User: The target is a nucleotidyltransferase domain-containing protein from Euryarchaeota, possibly just one domain of it.

Target sequence: MRAKVLEKEEVLQKIGEVLSGFEEIDIGYVFGSFLKGEFEDIDVALLVSKSPSPYESMKFAMKVGREVERTLKYSFEIDVKILNSSPTYFQYEVIKNGKVVFCKDETKRIRYEAKVLSNYLDYKDTLDWIDKKLLARV

Starting minibinder: QSFKDFSFEELEKIFRNSPAFAEALRAFEKRDAGSPKYKENLQEFIYDIVKNSKRFRKIIEKQ

The predicted pose of the binder on its target:
């Protein structure tokens, strides 16, 4: 009898279930190549309720990653990022292209996403204006 | 002209006609179109953008 291969949607559901066991996690996203059907690594991004220090973020990301890997029977390498301290452009890319796998409060998620989008699009607008002025000088 | 003078429908139209914000709205729709609260979620999304984005408010002022 051949071993059962986990379907993409089953993998995403299991990740969401693992994340729901951590009180610290407000939102969990999966993003990157796994969503495109490329089965190399699974990238997970987390919004946590209290912004941790860089060291606390690394330790927490490793803890969550180990639990997800264990639950998926080490079939995938899990890379976990903490959104709270990540650059705005990275948060924007996760929101734009990622899939929500866990969310405590839908209204708070939408407010978070709107804030990130607003900040990034305002910032990019300013950068584009500066680049235009610099190019005009040459 | 203040964003408070616009109906939600007018704000949504301005949003869709702005290339950068239209892209953001497509991503929102892709993620949230299946929600039974989609209309409420869309209103929250657009009004929060209006509150937080200087870029979007400038577009509204040019209307």
């Amino acid at each position: 009898m051949r071993a059962k291969v986990l379907e993409k949607e089953e993998v995403l559901q299991k990740i969401g279930e693992v994340l729901s066991g951590f009180e610290e996690i407000d939102i969990g996203y999966v993003f990157g190549s796994f969503l495109k059907g490329e089965f190399e690594d699974i990238d997970v991004a987390l919004l946590v309720s209290k912004s941790p220090s860089p060291y606390e973020s690394m330790k927490f990301a490793m803890k969550v990653g180990r639990e997800v890997e264990r639950t998926l029977k080490y079939s995938f390498e899990i890379d976990v990022k903490i959104l709270n301290s990540s650059p705005t452009y990275f948060q924007y890319e996760v929101i734009k292209n990622g899939k929500v796998v866990f969310c405590k409060d839908e209204t708070k998620r939408i407010r978070y996403e709107a804030k990130v989008l607003s900040n990034y699009l305002d910032y990019k607008d300013t950068l584009d204006w500066i680049d235009k002025k610099l190019l005009a000088r040459v | 002209q203040s964003f408070k003078d616009f109906s939600f429908e007018e704000l949504e139209k301005i949003f869709r006609n702005s290339p950068a914000f239209a892209e953001a709205l497509r991503a929102f729709e892709k993620r949230d179109a299946g929600s039974p609260k989609y209309k409420e979620n869309l209103q929250e999304f657009i009004y929060d953008i209006v509150k937080n984005s200087k870029r979007f408010r400038k577009i509204i002022e040019k209307q």

Expert: Nothing here is measured in a lab: the structures and the effect of each substitution are all computed predictions.

User: The first candidate makes Phe28→Tyr and Arg31→Leu in the binder's second helix. Phe28 rests on the target's Ile110. Arg31 touches the target's Ile95 and Val100, hydrogen-bonds to the backbone of Ile95 and Gly98, and forms a salt bridge with Glu113. Is this variant predicted to bind worse?

Expert: Yes, far worse, with no reliable placement on the target. Leucine cannot supply arginine's charge or hydrogen bonds, a plausible cause, but the two substitutions are not separated here.

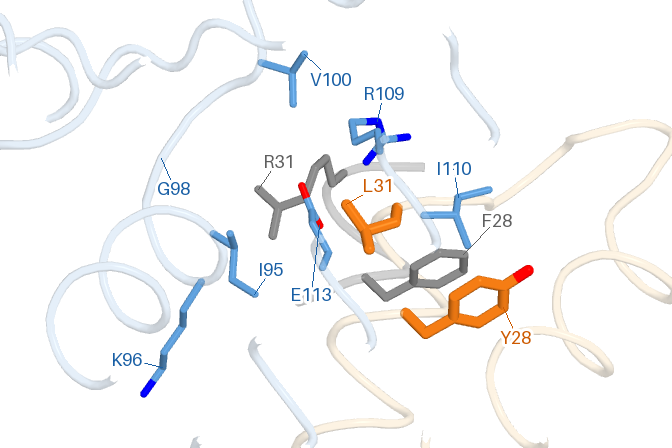
Phe28→Tyr and Arg31→Leu near the target's Ile95, Ile110 and Glu113, with old side chains gray, new ones orange and target residues blue. Each close-up shows one of several predicted models, with close polar atoms joined by dashes; the text follows the consensus of the predictions, so the two can differ.

User: The binder's Ala20, also in helix 2, only grazes the target's Leu121. Would Ala20→Glu be expected to loosen its grip?

Expert: No, the predicted grip stays about the same. Glutamate lies against Leu121 and pairs with the target's Lys124, but the binder's Arg55 loses its salt bridge to the target's Asp125. Gains and losses may cancel, and the starting design remains the running best.

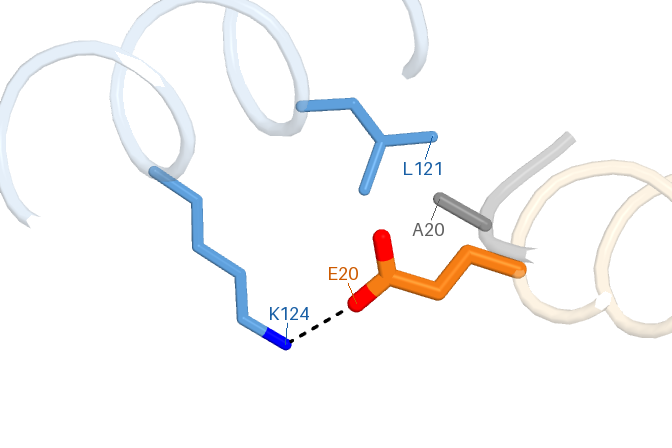
Ala20→Glu beside the target's Leu121 and Lys124.

User: Next door, the binder's Phe21 sits against the target's Leu121. True or false: Phe21→Gln would favor binding in the prediction.

Expert: False; it is predicted to disfavor binding strongly, and no dependable complex emerges. A polar amide is probably a poor substitute for an aromatic ring against leucine.

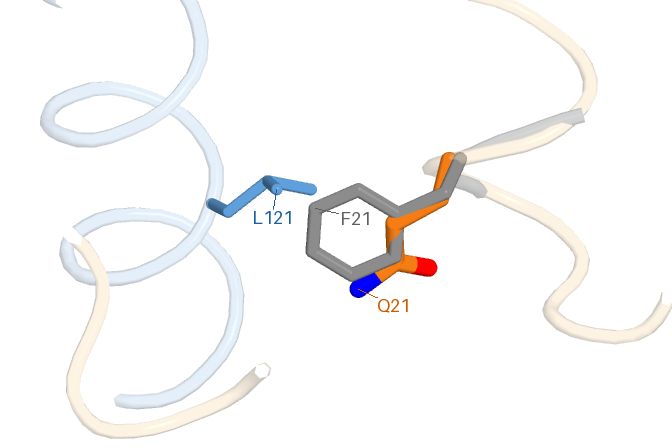
Phe21→Gln with the target's Leu121.

User: Lys54, in the binder's fourth helix, hydrogen-bonds through its backbone to the target's Asp122. Is the Lys54→Tyr variant predicted to bind less or more avidly than the running best?

Expert: Less avidly. The backbone bond survives, but neighboring Arg55 loses its hydrogen bond to the backbone of the target's Leu121. Removing a positive charge near the target's Asp122 and Asp125 may also cost something.

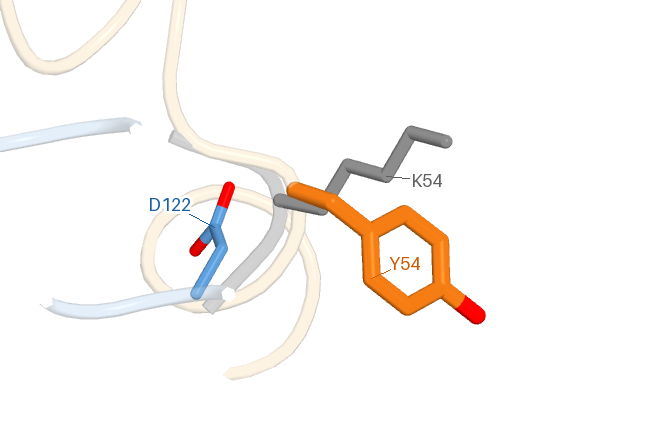
Lys54→Tyr next to the target's Asp122.

User: Phe45, in the binder's third helix, covers the target's Ile110, Ala114 and Leu117. Does the Phe45→Val variant outperform the running best in predicted binding?

Expert: No, it underperforms by a wide margin. Valine hardly reaches those residues, so it probably leaves a hollow over this hydrophobic patch.

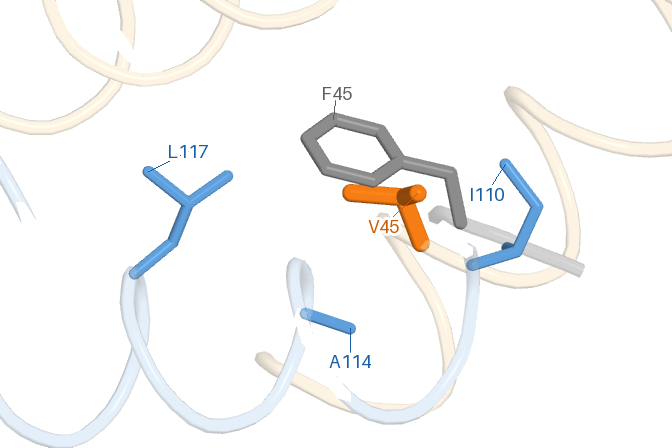
Phe45→Val facing the target's Ile110, Ala114 and Leu117.

User: In the same binder helix, Asn41 touches the target's Glu106 and Ile110 and hydrogen-bonds to Glu106. Report the expected binding outcome of Asn41→His.

Expert: Likely much impaired. Histidine still touches both residues, but neither it nor the binder's Ser35 hydrogen-bonds to Glu106. The rigid, polar ring may fit poorly here, though the contacts alone do not establish why.

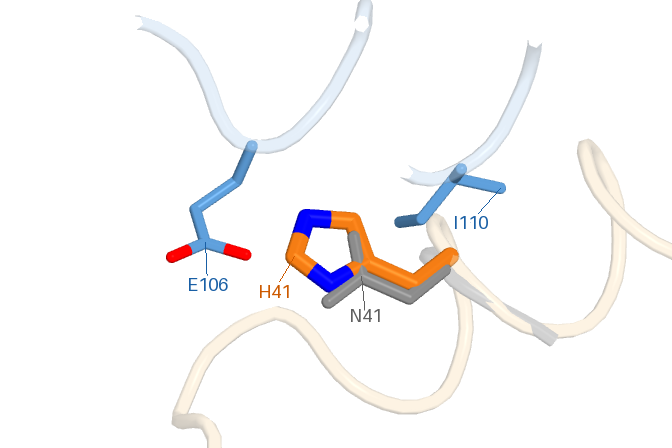
Asn41→His with the target's Glu106 and Ile110.

User: Is Asn41→Met, replacing that same partner of the target's Glu106 and Ile110, predicted to bind worse?

Expert: No, better, and it becomes the running best. Methionine lies against Ile110 alone. The same hydrogen bonds to Glu106 disappear as with histidine, so their loss cannot by itself explain that result. A flexible, nonpolar chain probably suits the isoleucine better than either polar residue.

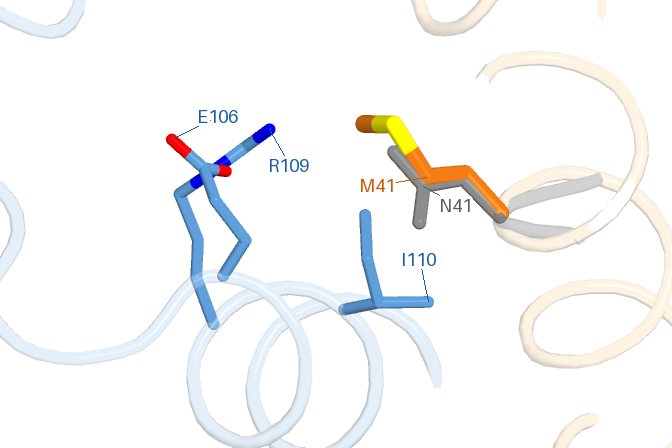
Asn41→Met near the target's Glu106, Arg109 and Ile110.

User: Back in helix 2, the binder's Ala24 contacts the target's Leu117. Would Ala24→Tyr cost the Met41 design some of its modelled grip?

Expert: No, its predicted grip tightens, and Tyr24 is carried forward. The ring keeps Leu117 and reaches the target's Ile95 and Lys96, while the binder's Phe21 now touches Leu117 too. Filling space that alanine leaves empty seems to outweigh the backbone hydrogen bonds lost by the binder's Arg31 and Arg55.

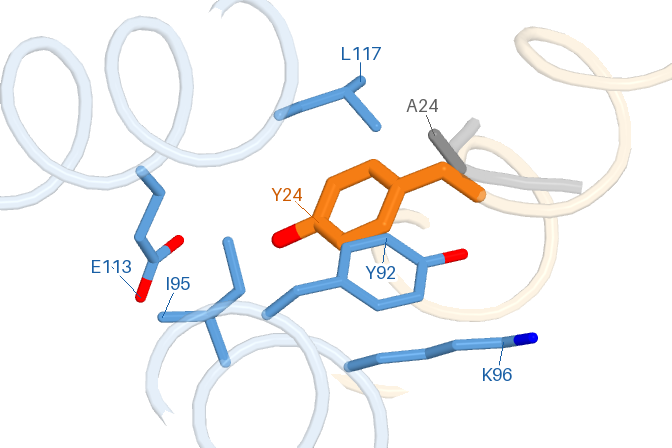
Ala24→Tyr among the target's Tyr92, Ile95, Lys96 and Leu117.

User: The binder's Phe21 now meets both Leu117 and Leu121 of the target. True or false: in this setting, Phe21→Gln would favor predicted binding.

Expert: False; the prediction is again far worse. This time a complex is modelled, with glutamine touching Leu121 but not Leu117. Even with Tyr24 nearby, these leucines appear to need a larger, less polar partner.

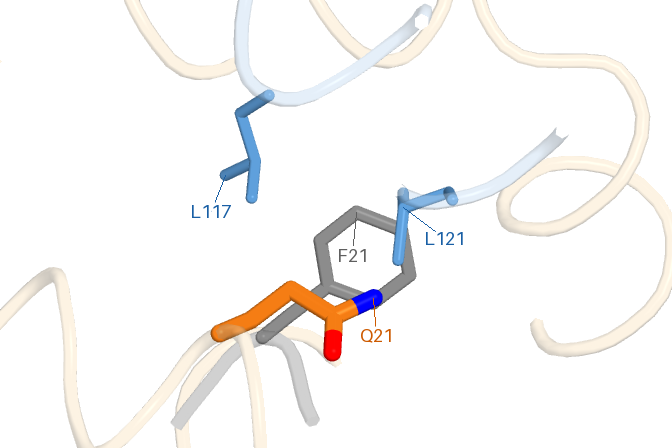
Phe21→Gln beside the target's Leu117 and Leu121.

User: Another candidate combines Asp32→Gln and Lys54→Glu. Asp32, in the binder's second helix, forms a salt bridge with the target's Arg109 while lying near Glu113; the binder's Lys54 has its backbone bond to Asp122. Is the expected binding less or more avid?

Expert: Much less avid, with no trustworthy binding arrangement. One change removes the charge that pairs with Arg109, and the other puts an acid near the acidic Asp122. Either or both could be responsible.

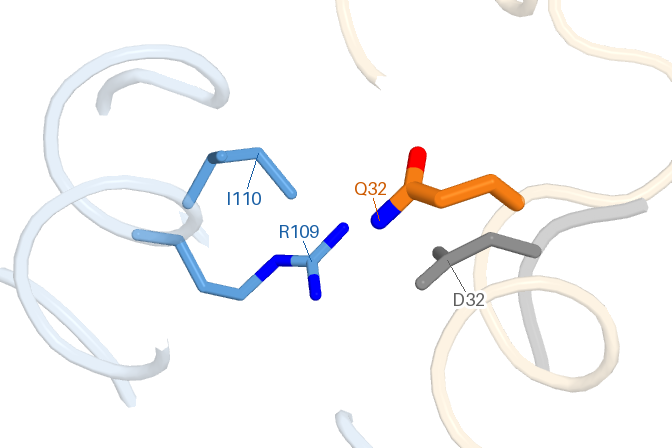
Asp32→Gln near the target's Arg109 and Ile110.

User: Take Tyr47→Glu with Ile49→Val, both in the binder's third helix. Tyr47 has no consistent contact with the target, while Ile49 touches the target's Ala114 and Leu117. Is this variant predicted to outperform the running best?

Expert: Yes, it outperforms, and both substitutions join Met41 and Tyr24. Glu47 also makes no lasting contact, and Val49 keeps only Ala114. Elsewhere, the binder's Tyr24 reaches the target's Tyr92, Arg55 regains its bond to the Leu121 backbone, and Phe21 leaves Leu117. The binder may settle a little differently, but the contacts give no clear explanation, and neither substitution can be credited alone.

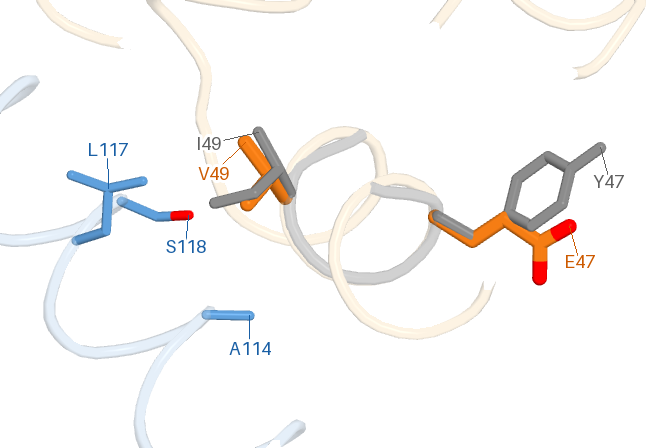
Tyr47→Glu and Ile49→Val, with the target's Ala114, Leu117 and Ser118.

User: The binder's Ala20 now rests on the target's Leu121. Its Arg31 bonds to the target's Ile95 backbone and pairs with Glu113, close to the like-charged Arg109. Report the expected binding outcome of Ala20→Asn with Arg31→Asn.

Expert: Likely severely impaired, and the binder finds no convincing position. Position 20 tolerated glutamate earlier, so suspicion falls on the short, neutral Asn31, although this pair cannot prove it.

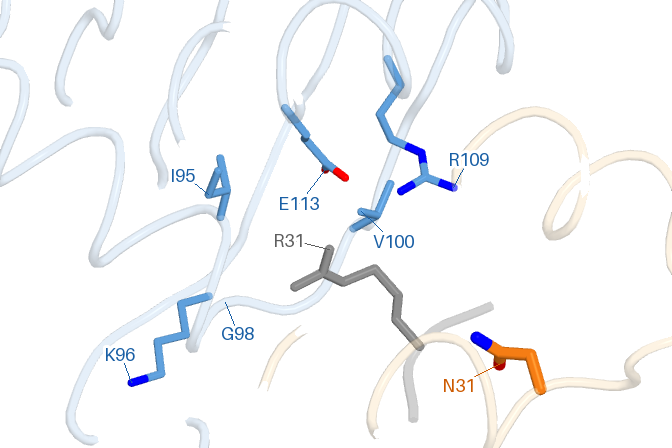
Arg31→Asn, with the variant laid onto the earlier design's pose, near the target's Ile95, Arg109 and Glu113.

User: Consider Phe21→Tyr with Tyr24→Asn. The binder's Phe21 touches the target's Leu121, and its Tyr24 spans the target's Tyr92, Ile95, Lys96 and Leu117. Is the predicted binding worse?

Expert: No, about equal, so the running best stands. Tyr21 keeps a ring against Leu121. Asn24 gives up Ile95 and Lys96 but still touches Leu117 and Tyr92, and hydrogen-bonds to the latter. That bond may make up for the lost surface, though Tyr21 could also be compensating.

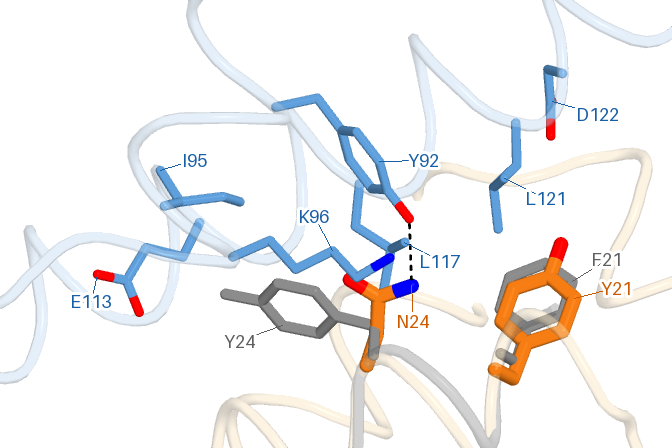
Phe21→Tyr and Tyr24→Asn with the target's Tyr92, Ile95, Lys96, Leu117 and Leu121.

User: Would Arg31→Tyr alone, replacing the binder's link to the target's Ile95 backbone and Glu113, loosen the modelled grip?

Expert: Yes, the predicted grip loosens greatly, leaving no credible complex. Tyrosine is bulky and uncharged, so it cannot form the salt bridge and may not fit. Here position 31 is the only change, which supports the earlier suspicions about leucine and asparagine.

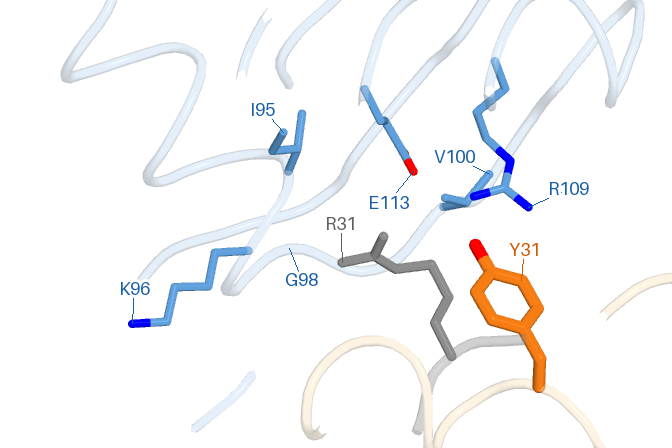
Arg31→Tyr, with the variant laid onto the earlier design's pose, beside the target's Ile95, Val100 and Glu113.

User: The binder's Asp32 pairs with the target's Arg109 but also lies near the acidic Glu106 and Glu113. True or false: Asp32→Lys would favor predicted binding.

Expert: False; it is expected to disfavor binding heavily, and the binder's placement becomes uncertain. Despite the nearby glutamates, Arg109 seems to be the partner that matters, and lysine would turn that attraction into repulsion.

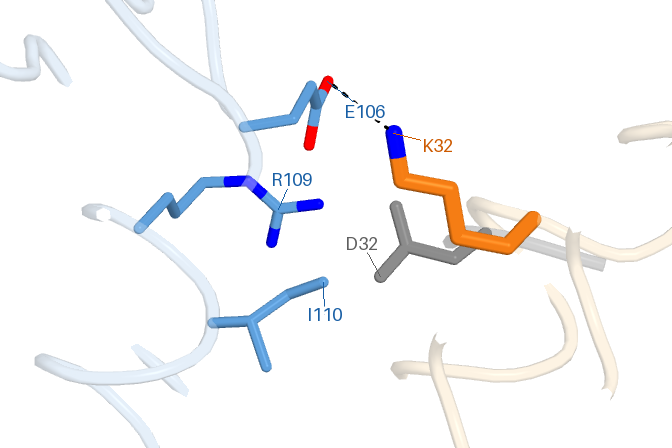
Asp32→Lys near the target's Glu106, Arg109 and Ile110.

User: Arg55, in the binder's fourth helix, touches the target's Leu121 and Asp125, hydrogen-bonds to the Leu121 backbone, and uses its own backbone to bond to Asp122. Is Arg55→Tyr predicted to bind less or more avidly?

Expert: Less avidly. Tyrosine keeps the backbone bond and lies against Asp122 and Asp125, but the bond to Leu121 is gone. A neutral ring probably suits this acidic stretch less well than arginine.

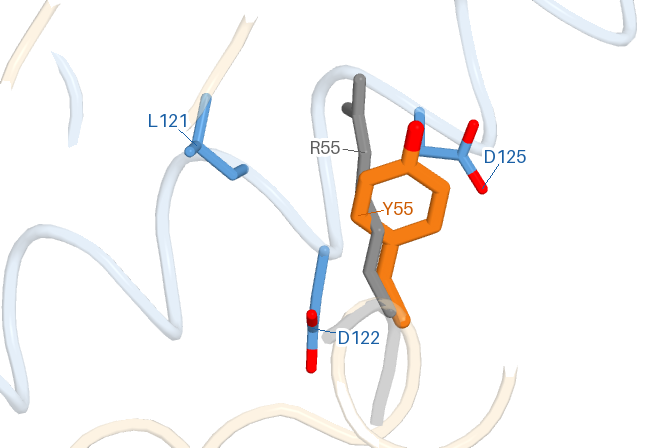
Arg55→Tyr with the target's Leu121, Asp122 and Asp125.

User: Returning to the binder's Arg31, with its ties to the target's Ile95 backbone and Glu113, does Arg31→Lys outperform the running best in predicted binding?

Expert: No, they perform alike, and arginine stays. Lysine reproduces both the hydrogen bond and the salt bridge. Set against leucine, asparagine and tyrosine, this suggests that the site needs a long, positively charged side chain.

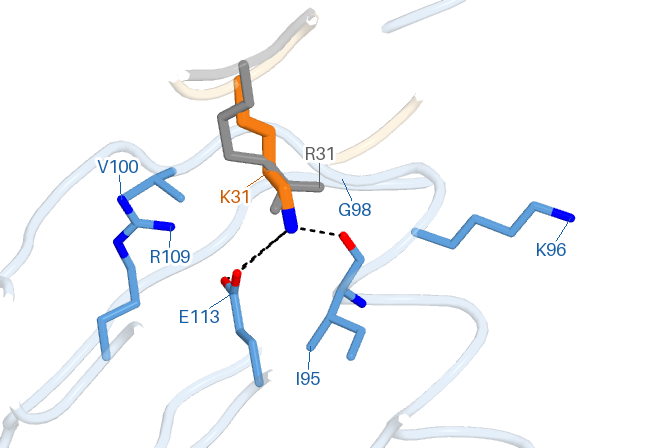
Arg31→Lys near the target's Ile95, Arg109 and Glu113.

User: Which design is best overall, and what does this target want from a binder?

Expert: The best carries Ala24→Tyr, Asn41→Met, Tyr47→Glu and Ile49→Val. It has a confidently modelled interface and is predicted to bind far better than the start.

Final sequence: QSFKDFSFEELEKIFRNSPAFAEYLRAFEKRDAGSPKYKEMLQEFIEDVVKNSKRFRKIIEKQ

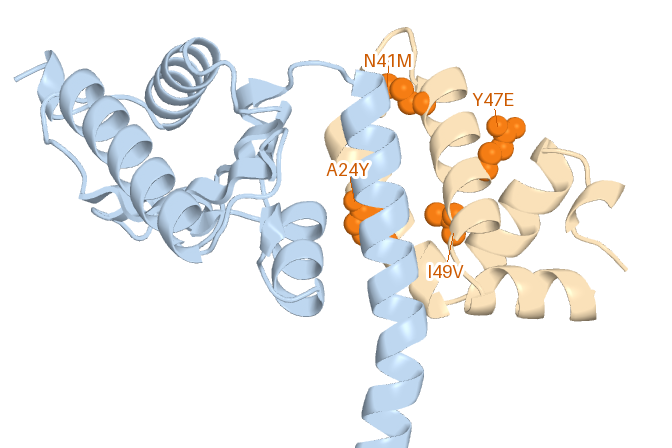
The whole final complex, target pale blue and binder pale orange, with side chains that differ from the start as orange spheres.

The predictions favor nonpolar cover along the target helix bearing Ile110, Ala114, Leu117 and Leu121. On the binder, that means a large ring at 45, an aromatic residue at 21 and a flexible hydrophobic chain such as methionine at 41. Tyrosine at 24 extends the contact toward the target's Tyr92, Ile95 and Lys96, though asparagine serves comparably when paired with Tyr21. Glu47 and Val49 are favored as a pair.

Around that patch, they favor matched charges: arginine or lysine at binder position 31 for the target's Glu113 and Ile95 backbone, aspartate at 32 for Arg109, and Lys54 and Arg55 near Asp122 and Asp125. They argue against glutamine at 21, a neutral residue at 31, reversing the charge at 32, histidine at 41, shrinking 45 to valine, and tyrosine at 54 or 55.